The target was a DUF4828 domain-containing protein from Enterococcus, possibly just one domain of it: MRKKIIYVLFAFIATLAGNKVLQHKKKEATNRQLANYFGTWFFTDDMQKKHTLTITNAYDFSLDQQSLETMLVEATPEKLIVRDQYGFYLIVSSKEMTFYDESADTTYLLYK

The starting binder was a nanobody, numbered here sequentially along its chain: QVQLVESGGGLVQVGGSLRLSCVVSGSDLSGSIAGWYRQAPGKRREMVADIFPDGSTVYAGSVKGRFTISRDNAKKTSYLQMNNVKPEDTGVYYCRLLYWVSYWGQGTQVTVSS

In silico complex, binder last:
């Protein structure tokens, strides 16, 4: 009886510790994928003018070295969404490597 | 081929209520951010409300507590319930569907009269 109770407690504690470690490793892998958004990207507009998009590790957006007042809406490995101060959206697709600017209603190809 | 059709606009008295509807065709509503925007004469189009796929909402400060956005994914419809309307709520109301790019309706006029 007491050995079974002790074994159950150890199994319970080990299960809780195992779940916490697994959640931590999953979060670290996700954070590494999200870090792929960060840095300076280039894109060319419809008038063939070259621009930069900079995304910081705080998800601050800057266009042509001008900081944007944005609020983070979604950050997943596939899609990054921020909303500007006027309520319009900016969307980065990691799969397509694109940047959609809702205010301009235009999608740009991102490159490094 | 994505089309958004607003309805329910019209005249409403100050303090009254109005419900706008936006029917979406040619796309699935359930992965998208559905929203309502408005434009008064001589002003920029401004965000009114957004509803996210998880059901969370964001409102402009000027309408918070008075307007409610909702969605029915099965009917491919979003709604804006406008309560306690004020003169400054007058404008053309546009629905917007956002997944990777935005699609806009043609707008419905809301006029608040005293």
């Amino acid at each position: 009886m007491r050995k079974k109770i002790i074994y159950v407690l150890f199994a319970f504690i080990a299960t809780l510790a195992g779940n916490k470690v697994l959640q931590h490793k999953k979060k670290e892998a996700t954070n590494r994928q999200l870090a792929n958004y960060f840095g300076t990207w280039f894109f060319t507009d419809d008038m063939q003018k070259k621009h930069t998009l900079t995304i910081t590790n705080a998800y601050d957006f800057s266009l042509d070295q001008q900081s944007l007042e944005t609020m983070l809406v979604e950050a997943t490995p596939e899609k990054l969404i921020v909303r500007d101060q006027y309520g319009f959206y900016l969307i980065v697709s990691s799969k397509e490597m694109t940047f959609y600017d809702e205010s301009a209603d235009t999608t740009y190809l991102l490159y490094k | 081929q994505v089309q958004l059709v607003e309805s329910g606009g019209g005249l409403v008295q100050v303090g009254g209520s109005l419900r706008l509807s936006c029917v979406v065709s040619g796309s699935d509503l359930s992965g998208s951010i559905a929203g309502w925007y408005r434009q008064a004469p001589g002003k920029r189009r401004e965000m009114v409300a957004d509803i996210f796929p998880d059901g969370s909402t964001v409102y402009a400060g000027s309408v918070k507590g008075r307007f409610t956005i909702s969605r029915d994914n099965a009917k491919k419809t979003s709604y804006l319930q406008m309560n306690n309307v004020k003169p400054e709520d007058t404008g053309v109301y546009y629905c917007r569907l956002l997944y990777w790019v935005s699609y806009w309706g043609q707008g419905t006029q809301v006029t608040v009269s005293s």

All structures and changes in binding were computed, and none was measured.

In round 1, the W100Y/V101G/S102A variant behaved as a severely compromised binder in the predictions. In the starting design's CDR3, W100 had rested against target K79, I91 and S93, V101 against target Y100, and S102 had hydrogen-bonded to target Y100 and E102. The variant had no reliable pose, but shrinking three neighbours at once plausibly removed too much contact surface.

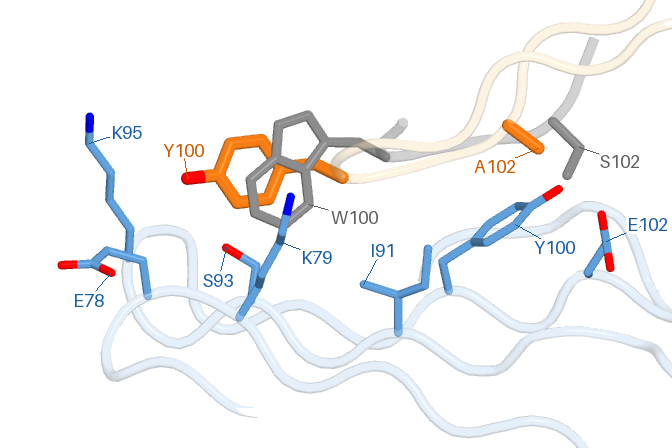
W100Y and S102A near target K79, I91, S93, Y100 and E102, with old side chains gray, new ones orange and target residues blue. In every panel, a dashed line is a polar contact in that particular model; the discussion ignores those that don't recur across predictions.

Round 2 applied F52L, R96Y and S102D, and predicted binding fell sharply. The incumbent's F52, in CDR2, lay against target V73 and Y89, while its R96, in CDR3, formed a salt bridge with target E102. No dependable pose emerged. Removing that positive charge while adding an acid beside the target's glutamate may have turned attraction into repulsion.

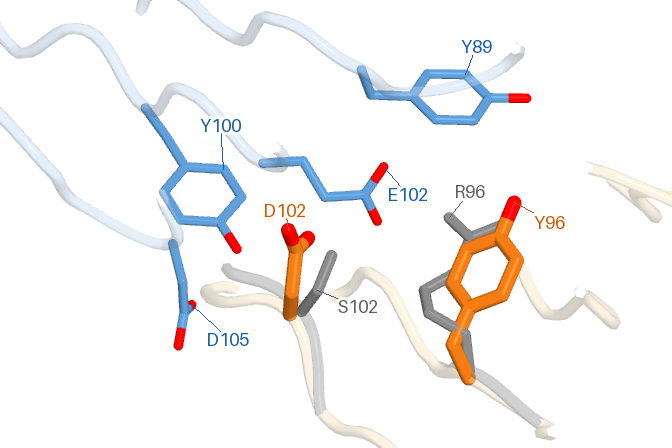
S102D and R96Y laid onto the earlier pose, with target Y89, Y100, E102 and D105.

Round 3 checked F52L, V101A and S102E, which registered a steep drop in predicted affinity. The binder kept R96, but an acid again replaced the serine that bonded to target E102, and two hydrophobic side chains shrank. With the variant's placement uncertain, charge repulsion and lost packing were both possible causes.

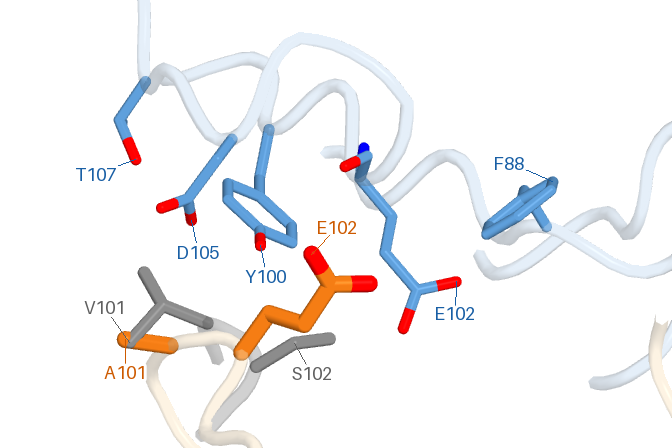
S102E and V101A laid onto the earlier pose, with target Y100, E102, D105 and T107.

The F52L/R96H/L98I variant of round 4 brought no real gain or loss in predicted binding. Binder L52 only grazed target V73, H96 replaced the salt bridge to target E102 with a hydrogen bond, and I98 kept target Y89 and I91 but lost target Y100. Meanwhile, binder D50 stopped packing against target Y89 and gained a salt bridge to target R83, and framework Y37 moved its hydrogen bond from target G87 to R83. These new bonds may have offset the losses. The incumbent stayed.

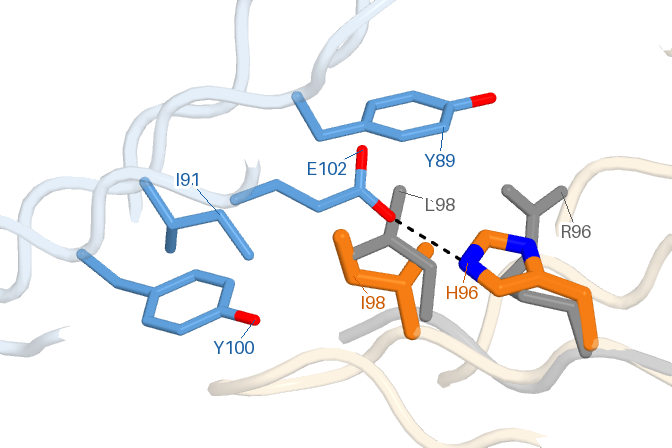
L98I and R96H, with the old binder laid onto the new pose, beside target Y89, I91, Y100 and E102.

In round 5, I33L, R96Y and S102R greatly hindered modelled binding. The incumbent's I33, in CDR1, and R96 both leaned on target Y89, and the variant could not be placed with confidence. A positive charge at binder position 102 evidently did not rescue this combination, perhaps because arginine was too long for the serine's place.

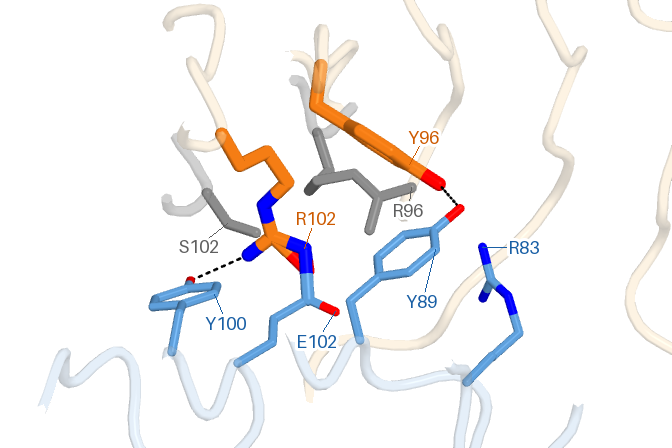
S102R and R96Y with target R83, Y89, Y100 and E102.

Round 6 introduced D50L, L98K and S102N, giving a much poorer predicted binder with no trustworthy pose. Leucine could not supply the hydrogen bond from CDR2 residue D50 to target Y89. Lysine put a charge where binder L98 had nestled among target Y89, I91 and Y100. Either could have been costly, as could the larger residue at binder position 102.

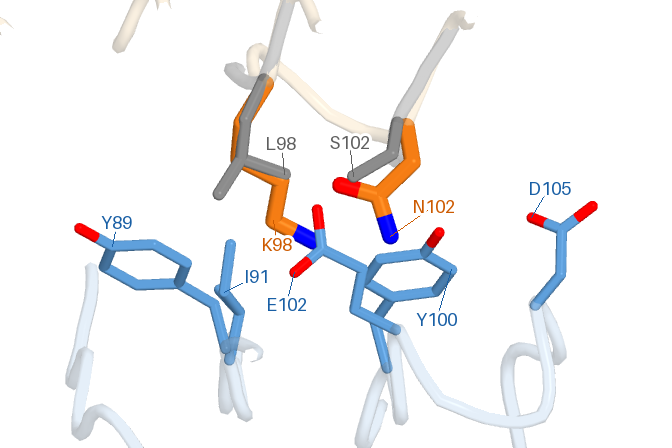
L98K and S102N laid onto the earlier pose, with target Y89, I91, Y100 and E102.

When round 7 applied F52Y and R96K, predicted binding went up. Binder Y52 kept the contact with target V73 and added hydrogen bonds to target R83 and Y89, suggesting that a hydroxyl suited this partly polar patch. Binder K96 preserved the salt bridge to target E102, although neither new residue packed against target Y89 as its predecessor had. The two effects were not separated, and both mutations entered the incumbent.

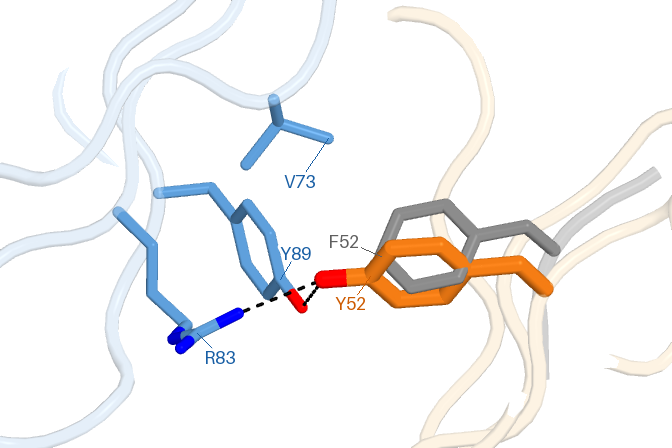
F52Y with target V73, R83 and Y89.

Round 8 tested L29F, V58I and Y99H, and predicted affinity rose. In CDR2, V58 had by then only brushed target R83, whereas the longer I58 packed against it. In CDR3, H99 lost the backbone hydrogen bond that Y99 had made to target K79, and CDR1 position 29 had no steady contact before or after. Binder Y52 traded its bond to target R83 for packing on Y89, and binder Y37 lost its bond to target G87. Better packing may have outweighed the lost bonds. All three mutations were carried forward.

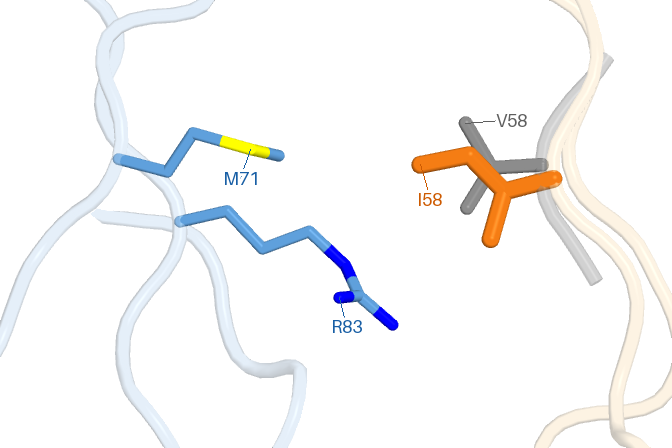
V58I with target M71 and R83.

The I58E/L98V/S102N variant of round 9 was dropped, with far weaker predicted binding. Glutamate might have paired with target R83, but no credible pose supported that idea. The variant gave up the packing of binder I58, shortened the hydrophobic side chain at 98 and enlarged the residue that bonded to target E102.

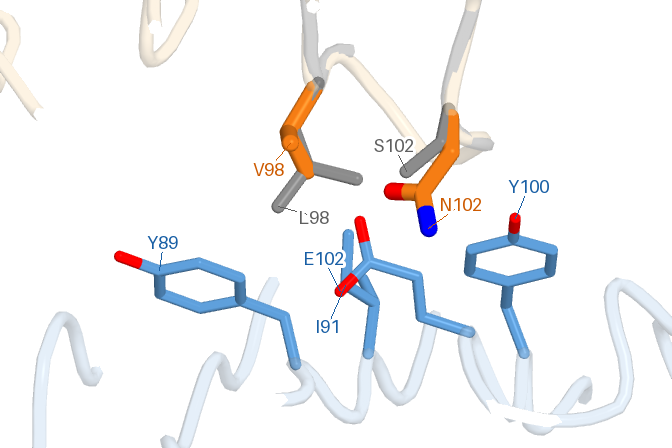
S102N and L98V laid onto the earlier pose, with target Y89, I91, Y100 and E102.

In round 10, K96R, V101T and S102A hurt predicted binding badly. Binder R96 still formed the salt bridge to target E102, and T101 still touched target Y100. Binder A102 kept the backbone hydrogen bond to target Y100 but lost the serine's contacts with target E102. These modest changes did not readily explain so large a fall.

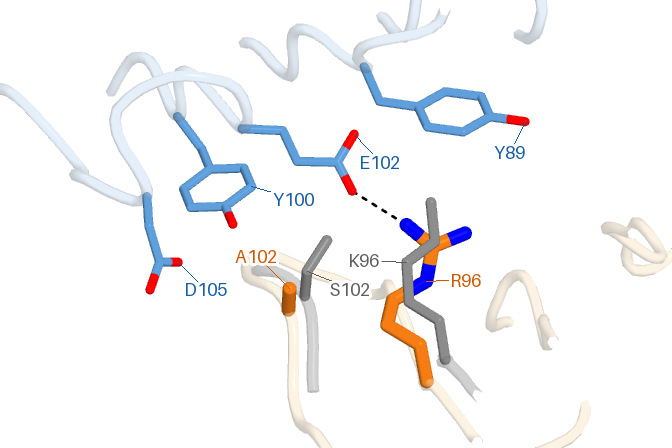
S102A and K96R with target Y89, Y100, E102 and D105.

In round 11, the P53T/S56N/S102A variant behaved as an improved binder in the model. In CDR2, T53 gained a faint contact with target E74, while position 56 remained without a steady partner. Binder A102 again kept only the backbone bond to target Y100, so the serine's hydroxyl was dispensable in this setting. Elsewhere, binder I33 gained packing on target I81, and H99 hydrogen-bonded to target K79 through both backbone and side chain. A subtle reseating of the loops may explain the gain. All three mutations joined the incumbent.

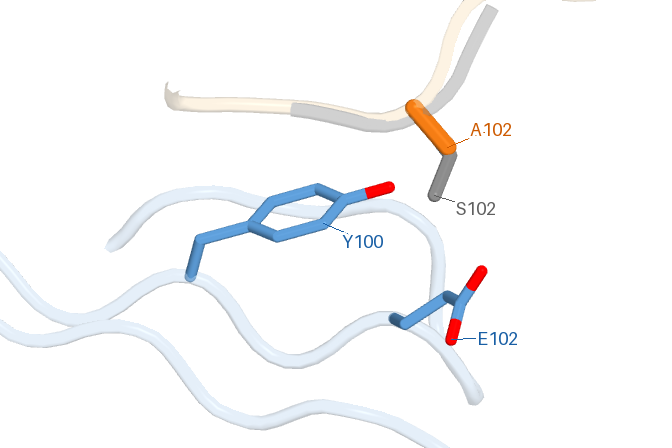
S102A with target Y100 and E102.

With G31K, D54N and G55L applied in round 12, predicted binding stayed essentially flat. In CDR1, G31 had skimmed target K79, and K31 made a backbone hydrogen bond to it, without evident benefit. CDR2 positions 54 and 55 had no lasting target contact in either form. The incumbent was retained.

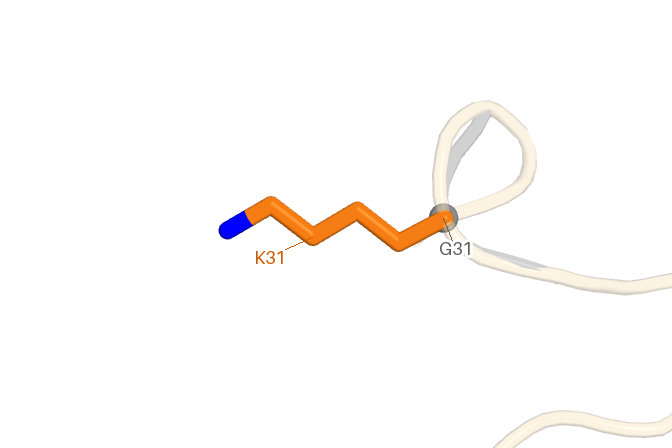
G31K, with no target residue near enough to be drawn.

Round 13 checked A34L together with D54N and G55L, and predicted affinity was about level. Like the two CDR2 positions, CDR1 position 34 engaged the target neither before nor after, so the added bulk presumably had nothing on the target to grip. None of the three was kept.

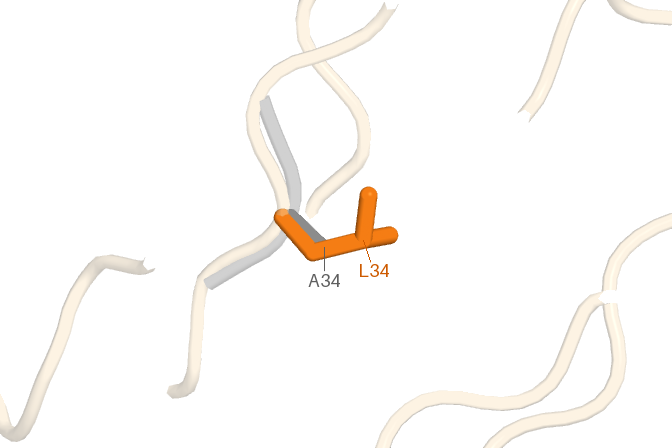
A34L, with no target residue within drawing range.

Round 14 tried D54N and G55L alone, for no appreciable predicted gain or loss. Both again stayed clear of the target, and the incumbent stood. This control suggested that the pair had not been masking a substantial effect of G31K or A34L.

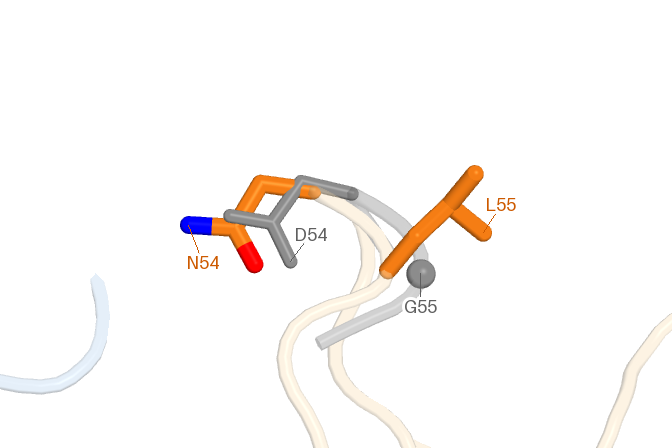
D54N and G55L, with no target residue close enough to show.

In round 15, D50V, W100A and A102H strongly hindered predicted binding and left no convincing pose. Valine could not reproduce binder D50's hydrogen bond to target Y89, and alanine removed the broad ring that covered target K79, I91 and S93. Histidine may also have crowded the binder's backbone bond to target Y100.

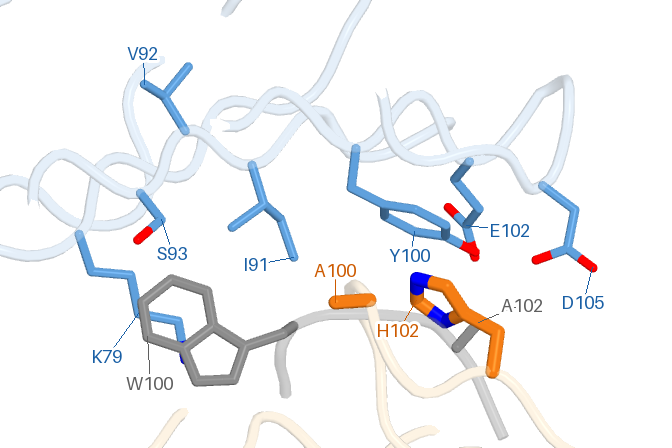
W100A and A102H laid onto the earlier pose, with target K79, I91, S93, Y100 and E102.

The I33V/Y52R variant of round 16 behaved as a far weaker predicted binder. The incumbent's I33 packed against target I81 and Y89, and its Y52 against target V73 and Y89, with a hydrogen bond to the latter. The variant's pose was unresolved, but valine may have fallen short, and arginine would have brought a like charge near target R83.

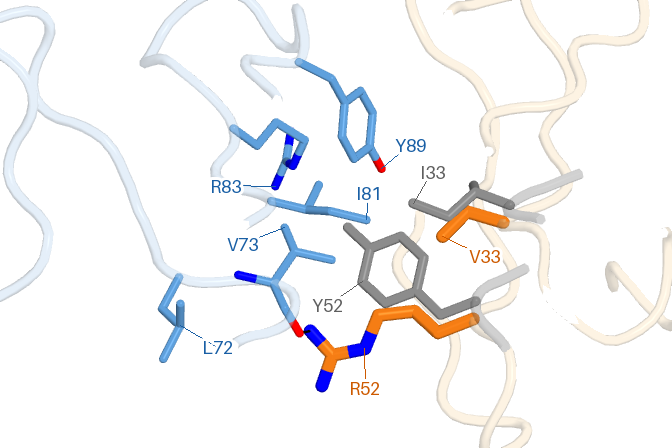
Y52R and I33V with target V73, I81, R83 and Y89.

When round 17 applied T53P, L98T and V101I, predicted binding dropped steeply, with no reliable pose. Proline undid the mutation that had brought a light touch on target E74, and isoleucine added bulk against target Y100. Threonine, smaller and more polar than binder L98, probably suited target Y89 and I91 poorly, though no mutation was isolated.

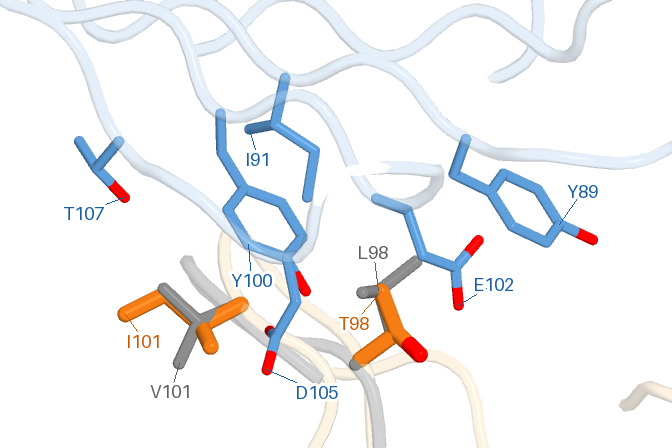
V101I and L98T laid onto the earlier pose, with target Y89, I91 and Y100.

Round 18 checked K96R, H99Q and W100Y, and predicted affinity came out far lower. Binder R96 held the salt bridge to target E102, but Q99 lost the histidine's hydrogen bonds to target K79 and only skimmed target K79, I81 and I91. The binder's new Y100 reached target K79 and S93 but not I91, and binder A102 lost its backbone bond to target Y100. Together these changes suggested a loosened CDR3.

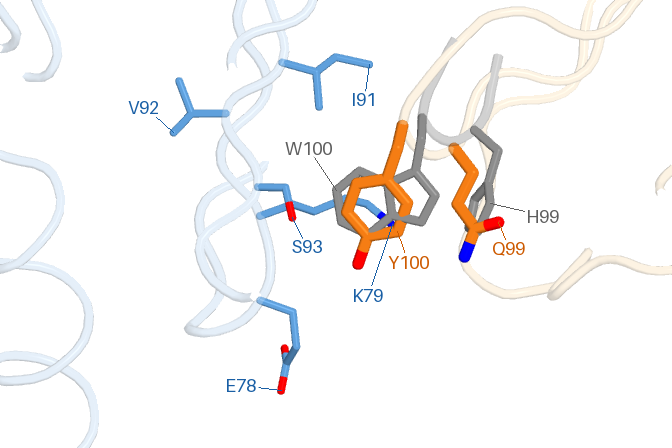
W100Y and H99Q with target E78, K79, I91 and S93.

The best design was the incumbent from round 11, carrying L29F, F52Y, P53T, S56N, V58I, R96K, Y99H and S102A. It had a confidently modelled interface and was predicted to bind far better than the start: QVQLVESGGGLVQVGGSLRLSCVVSGSDFSGSIAGWYRQAPGKRREMVADIYTDGNTIYAGSVKGRFTISRDNAKKTSYLQMNNVKPEDTGVYYCKLLHWVAYWGQGTQVTVSS

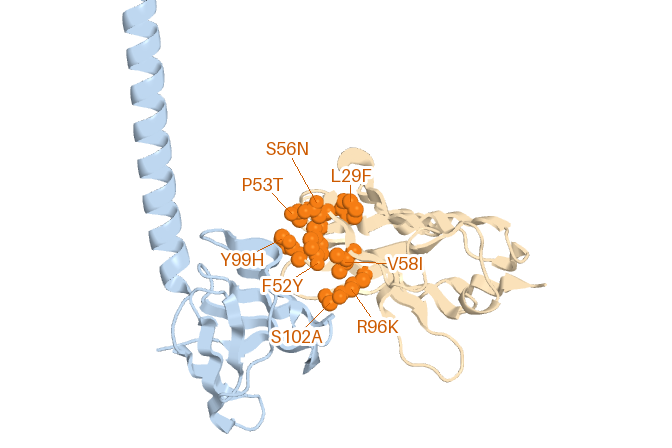
The final complex, with the target pale blue, the binder pale orange and side chains that differ from the start as orange spheres.

The predictions favored a binder that covered the target's hydrophobic strand residues V73, I81, Y89 and I91 and made polar bonds around them. Target Y89 was the hub, met by binder I33, D50, Y52 and L98. The preferred side chains were isoleucine at 33, a hydrogen-bonding aspartate at 50, tyrosine at 52 and a leucine-sized hydrophobe at 98, with isoleucine at 58 against target R83. Along the rest of CDR3, the models favored lysine at 96 for target E102, histidine at 99 for target K79, tryptophan at 100 across target K79, I91 and S93, and valine at 101 against target Y100. Binder position 102 did best as a small residue, alanine or serine, with its backbone bonded to target Y100.

The predictions disfavored variants with anything larger at binder position 102, tyrosine at 96, a charged or smaller residue at 98, or replacements for D50, W100 or V101. Changes at 31, 34, 54 and 55 offered little. Because mutations came in groups, these preferences were inferences, and S102A, present in both an improved design and much poorer ones, showed how strongly an outcome depended on the accompanying mutations.